The starting design is a 77-residue helical minibinder that sits against the strands and neighbouring loops of a bacterial DUF2513 domain-containing protein.

Target sequence: MKRDMDLVRLILLEIENKYRSTAIYDLVIEGYDTETVAYHCKILYEAGLISNYKAQYADNEIYGFGVGSLTWDGNDFLEKIRDDSQWKKVKDTITQKGLPMVIETIKSVANAFISAAVEGITNSILKG

Starting binder: MTERERLKKDFIRYLLSRNEIRQGEDLTPGDYTLMNAIGEELPGLRQPDPAVDAVVDAPHVSFAAAEAAFEEFIAAQ

In silico complex, binder last:
């Protein structure tokens, strides 16, 4: 199954919105089937972006799954891609440059946009 | 989702969690919280039931057996 970074973003947003104090069971993202969402939750857990993942099986097929909260790293990653406009710019840059759509590239491109914005604000304050 | 479909889903999820404990798997605190909530919603689920016990004790859960256990459980309510 191919990793979908748009789905990754939607999953992180939904976990942030729904998590209270116990696991979220059978997380639903409109437009994606259970197996696809479960797979992405599994690899988000393996990457350390969410705190837990556990699937249940009947007849050796997935029956349901539970996920934990965003980790510290999961929160920081989400903040870089939360904004729709920012996420589009990050994706367009990665695609235009022919770079891999991976977490480290996404962070690097997002950080570059953040750094440019901060530099512009600092220059405005100094020039007054 | 109908109330019956929701109850069946929760019932089977409860049986799957008990099976995992029987198989020696570690459950999360969230898993135990969910099990307790289901046990409170479905009176009698904590009573001995041969059909339930057969599913729980199996090396692998059969969906058909879990469904049959649910139908028997609901009929006894």
């Amino acid at each position: 199954m191919k990793r979908d970074m748009d789905l990754v973003r939607l999953i992180l947003l939904e976990i942030e919105n729904k998590y209270r104090s116990t696991a979220i069971y059978d997380l639903v993202i409109e437009g994606y089937d259970t197996e696809t969402v479960a797979y992405h939750c599994k690899i988000l857990y393996e990457a350390g972006l969410i705190s837990n993942y556990k699937a249940q099986y009947a007849d050796n097929e997935i029956y349901g799954f539970g996920v934990g909260s965003l980790t510290w790293d999961g929160n920081d990653f989400l903040e870089k891609i939360r904004d729709d406009s920012q996420w589009k710019k990050v994706k367009d840059t990665i695609t235009q440059k022919g770079l891999p759509m991976v977490i480290e590239t996404i962070k690097s491109v997002a950080n570059a946009f953040i750094s440019a914005a901060v530099e512009g604000i600092t220059n405005s304050i100094l020039k007054g | 989702m109908t109330e019956r479909e929701r109850l069946k889903k929760d019932f089977i999820r409860y049986l799957l969690s008990r099976n995992e404990i029987r198989q020696g798997e570690d459950l999360t605190p969230g898993d135990y919280t969910l099990m307790n909530a289901i046990g409170e919603e479905l009176p009698g689920l904590r009573q001995p039931d041969p059909a339930v016990d057969a599913v729980v004790d199996a090396p692998h859960v059969s969906f058909a057996a879990a469904e049959a256990a649910f139908e028997e459980f609901i009929a006894a309510q």

Every structure and binding outcome here is computed, not measured.

Helix 1 of the binder lays I12 and L16 against target Y63 and forms salt bridges from K9 and R13 to target D26 and from E20 to target K54. Helix 2 meets the target loop around T22 and Y25, while binder V61 and F63 lie along target A58 and D59. Each mutant is built on the current lead, the best design so far, and compared with it.

A quick pass on H60L suggests that it hurts predicted binding. Binder H60 sits in a loop and only grazes target N60, yet the leucine mutant has no reliable bound pose. So slight a contact doesn't explain the loss.

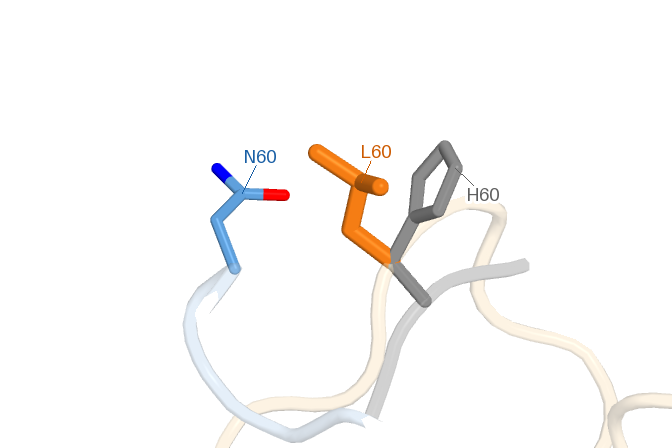
H60L beside target N60, with the old side chain in gray, the new one in orange and target residues in blue. Dashes in these pictures mark polar contacts in a single prediction; some don't hold up in repeat predictions, and the text doesn't count them.

Relative to the current lead, V61F is predicted to bind far worse. The binder's loop residue V61 makes a backbone-to-backbone hydrogen bond with target D59, and the mutant can't be placed with confidence. Phenylalanine has the same backbone groups, so its bulk may be what disturbs the pairing.

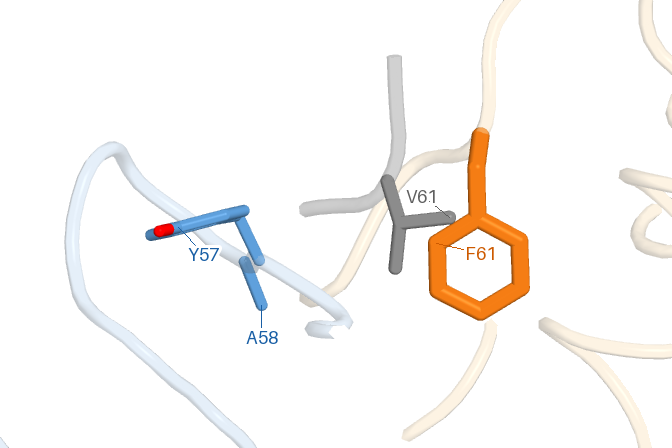
V61F with target Y57 and A58.

The L27P mutant is expected to bind less tightly than the current lead. Binder L27, another loop residue, just brushes target K54, and with proline the docking becomes uncertain. Proline restricts the backbone and could reshape the loop, though the contacts alone offer no explanation.

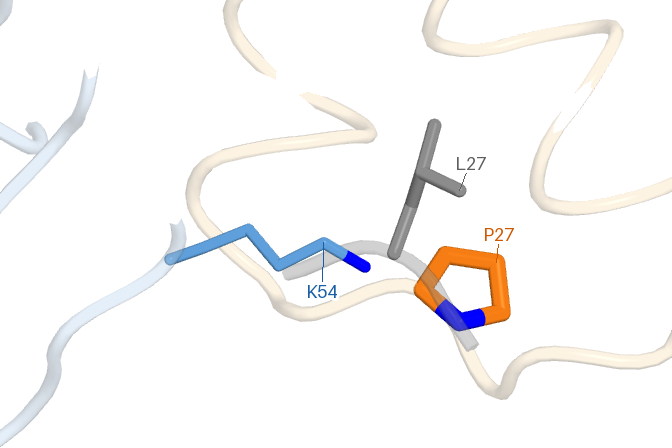
L27P next to target K54.

The G30T mutant is one to drop, with weaker predicted binding. In helix 2, binder G30 hydrogen-bonds through its backbone to target Y25, while the threonine version finds no convincing fit. This close approach probably leaves little room for a branched side chain.

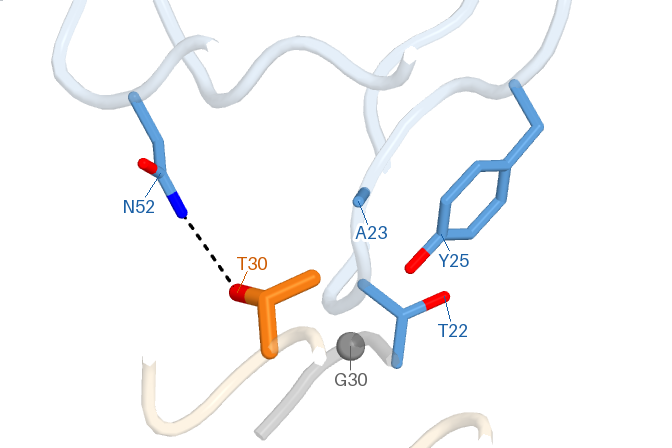
G30T with target T22, A23, Y25 and N52.

Introduce D31A and you get a steep decline in predicted binding. Binder D31, also in helix 2, hydrogen-bonds to target Y25 through both backbone and side chain, and forms a salt bridge with target K54. The mutant has no dependable pose, plausibly because a methyl group offers this polar patch nothing to bond with.

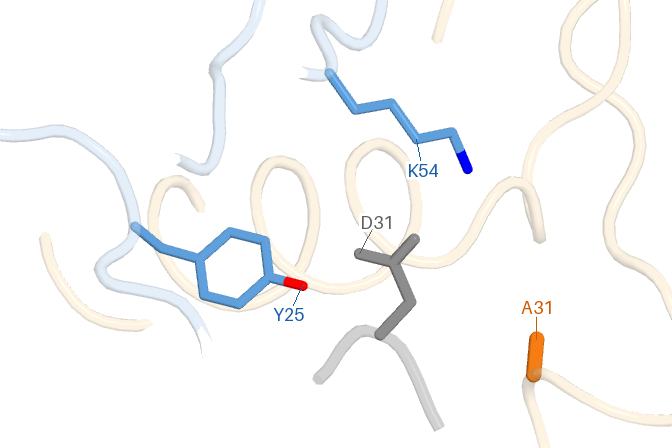
D31A laid onto the earlier design's pose, with target Y25 and K54.

Here's what E20R does to this binder: it sharply lowers predicted affinity. From helix 1, E20 pairs with target K54 and hydrogen-bonds to target Q56. Arginine would put a positive charge beside that lysine, which may be why no trustworthy complex emerges.

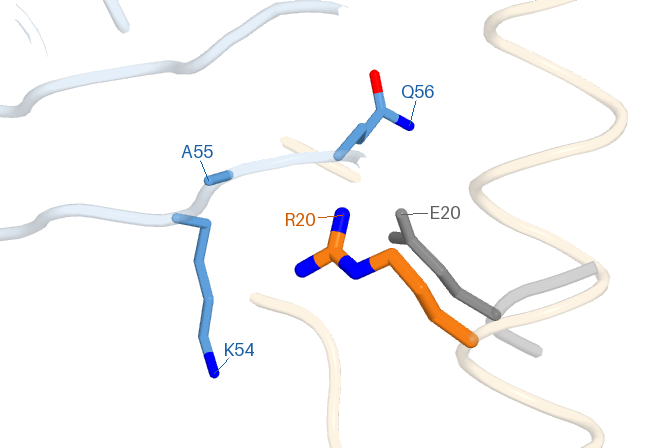
E20R with target K54, A55 and Q56.

At a glance, E20Y seems to hurt modelled binding badly. The binder again gives up the glutamate that engages target K54 and Q56, and its placement is unresolved. Tyrosine is uncharged, so repulsion can't account for both swaps. The likelier common cause is losing the acid, adding bulk, or both.

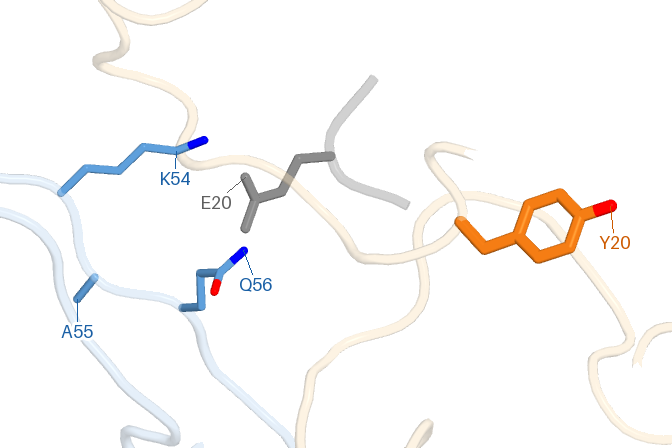
E20Y laid onto the earlier design's pose, with target K54, A55 and Q56.

Compared with the current lead, still the starting design, L16I is predicted to bind better. Both side chains reach from helix 1 to rest against target Q56 and Y63. Elsewhere, binder K9 gains a backbone hydrogen bond to target Y63 and binder V61 settles against target A58, while binder E20 loses its hydrogen bond to target Q56. Isoleucine branches closer to the backbone, which may seat the helix a little differently. The swap is carried forward.

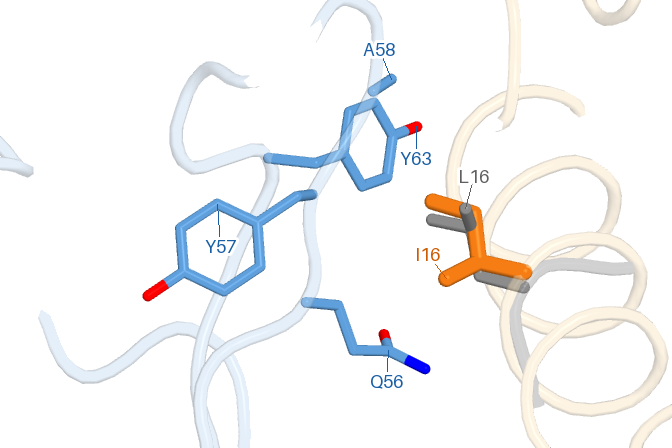
L16I with target Q56, Y57, A58 and Y63.

The F63L mutant should, by prediction, bind more tightly than the current lead. In that lead, F63 on binder helix 4 touches target Y63 and makes a backbone hydrogen bond to target D59. Leucine keeps both and also contacts target A58, as the phenylalanine does in the starting design, although binder K9 loses its backbone bond to target Y63. A smaller, more flexible hydrophobe may suit this spot better. The lead now carries L16I and F63L.

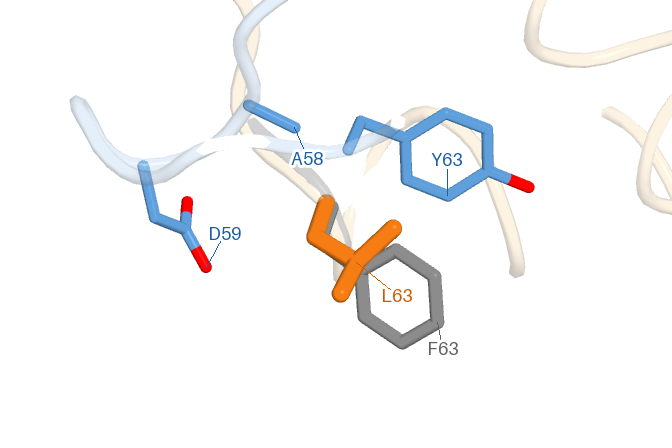
F63L with target A58, D59 and Y63.

The D57G mutant shows no real gain or loss in computed binding. Binder position 57 lies in helix 3 and makes no lasting target contact with either residue, which fits the flat result. The lead keeps its aspartate.

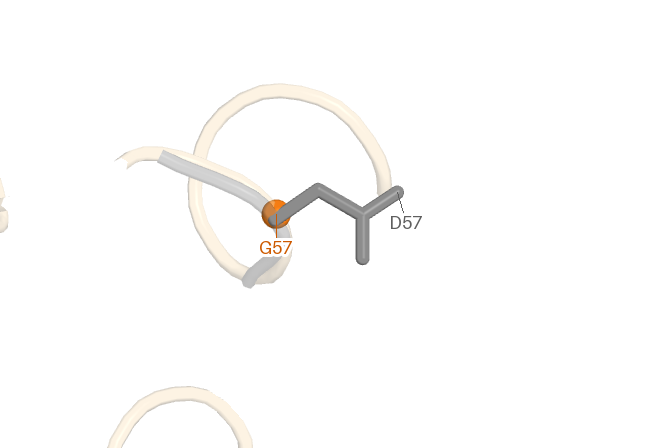
D57G, with no target residue close enough to be drawn.

Put in E25K and you get essentially no shift in predicted binding. The binder's loop residue E25 only skims target K54, and the lysine has no steady partner. Reversing a charge seems to cost little when it is so loosely engaged. The swap isn't kept.

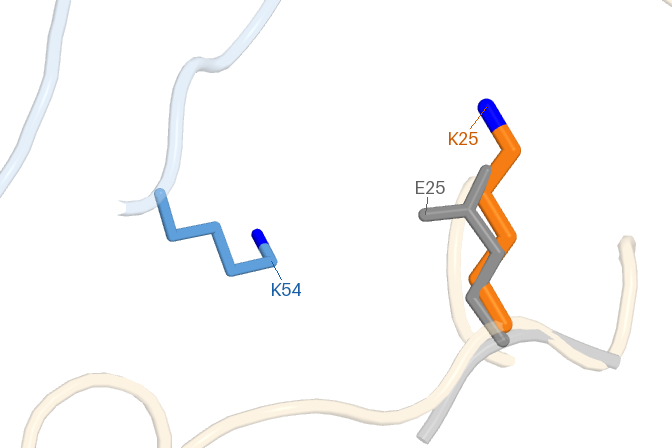
E25K near target K54.

What D31N does is leave predicted affinity about where it is. In the current lead, binder D31 hydrogen-bonds to target Y25, and N31 holds that residue through a backbone hydrogen bond. Binder E20 regains its bond to target Q56 and binder E25 forms a salt bridge with target K54, while binder R13 loses a backbone bond to target Q56. Read alongside D31A, this suggests that a small polar side chain matters more than the charge, perhaps because other acids can serve the target's lysine. D31 stays.

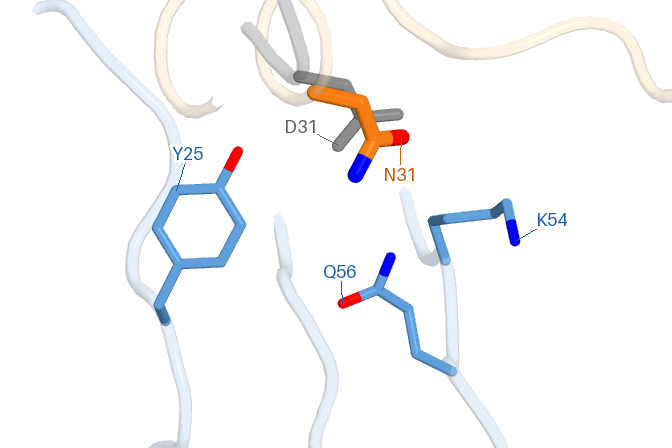
D31N with target Y25, K54 and Q56.

A quick look at S17L says it helps predicted binding. On helix 1, binder S17 hydrogen-bonds to target Q56, whereas leucine makes only glancing contact with target K54 and Q56. Binder R13 trades its backbone bond to target Q56 for packing against it, and binder T28 comes to rest on target K54. The benefit may come from these neighbours, or from leucine's greater liking for helices, since its own contacts explain little. S17L joins the lead.

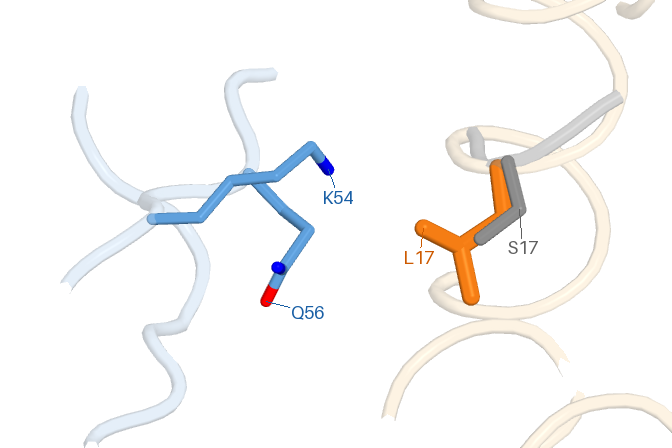
S17L with target K54 and Q56.

Against the current lead, I16F is expected to bind far worse. Binder I16 nestles against target Q56 and Y63, and phenylalanine leaves the complex without a credible pose. With leucine and isoleucine both accommodated, the ring is probably too large or too rigid for the space.

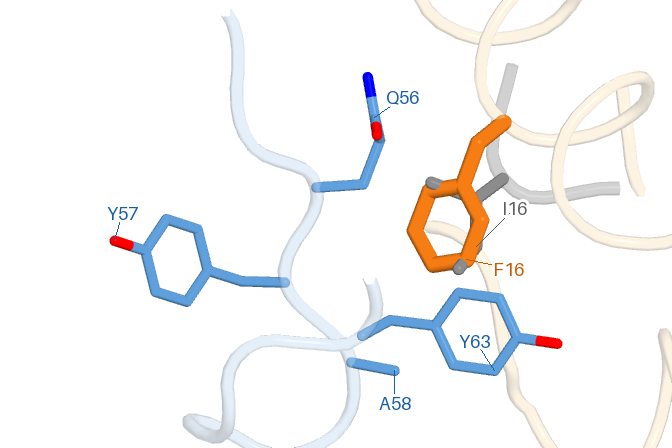
I16F with target Q56, Y57, A58 and Y63.

The K9Y mutant is predicted to bind about as well as the current lead. Binder K9, in helix 1, forms a salt bridge with target D26, leans on target Y63 and hydrogen-bonds to that residue's backbone. Tyrosine replaces the salt bridge with a hydrogen bond and packing, keeps the other contacts, and adds a bond from its own backbone to target Y63. Binder L17 gains packing against target Q56 as binder T28 leaves target K54. The trades appear to cancel, and K9 stays.

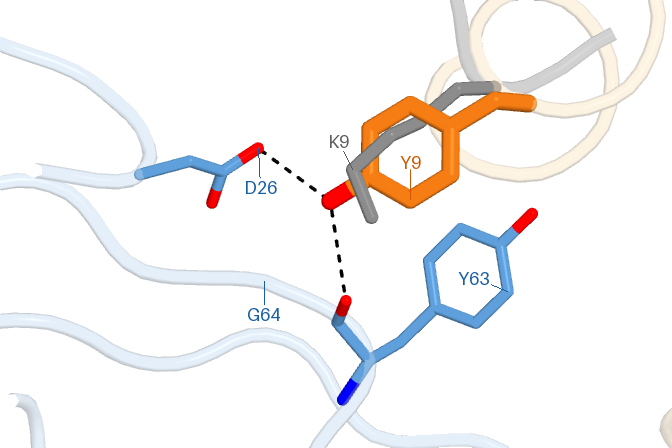
K9Y with target D26, Y63 and G64.

The T28W mutant gets dropped, as its modelled binding is weaker. From its loop, binder T28 rests on target K54. Tryptophan spreads across target A23, N52, K54, G66 and V67, but binder D31 loses its packing against that lysine. The large ring may crowd a polar arrangement that is worth more than the added surface.

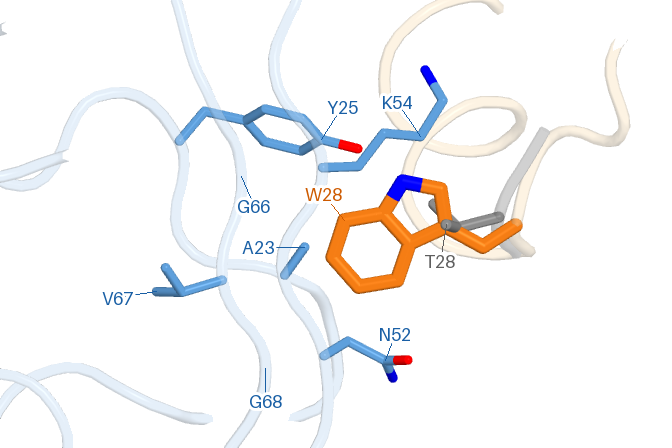
T28W with target A23, Y25, N52, K54, G66, V67 and G68.

The best design overall combines L16I, F63L and S17L. It is predicted to bind far better than the start, with a confidently modelled interface.

Final binder: MTERERLKKDFIRYLILRNEIRQGEDLTPGDYTLMNAIGEELPGLRQPDPAVDAVVDAPHVSLAAAEAAFEEFIAAQ

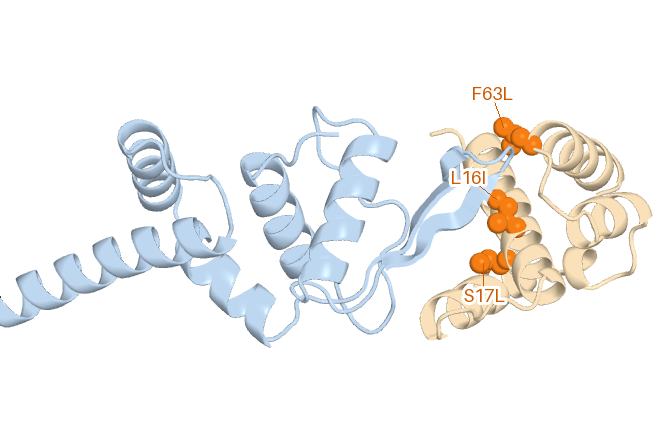
The whole final complex, with the target in pale blue, the binder in pale orange and the side chains changed by L16I, S17L and F63L as orange spheres.

For this target, the predictions favor medium-sized aliphatic side chains around its Q56, A58 and Y63. On the binder, that means isoleucine at 16 and leucine at 63, supported by I12, with valine at 61 where the backbone pairs with target D59. Leucine is also preferred to serine at binder position 17, despite little direct contact.

Around target Y25 and K54, they favor a binder with glutamate at 20, glycine at 30, and aspartate or asparagine at 31. Target D26 is met by binder R13 and by either lysine or tyrosine at binder position 9.

The binder swaps to avoid, going by the predictions, are aromatic rings at 16, 20, 28 and 61, arginine at 20, threonine at 30 and alanine at 31. Proline at 27 and leucine at 60 are disfavored too, so a loop residue with little target contact isn't necessarily free to change.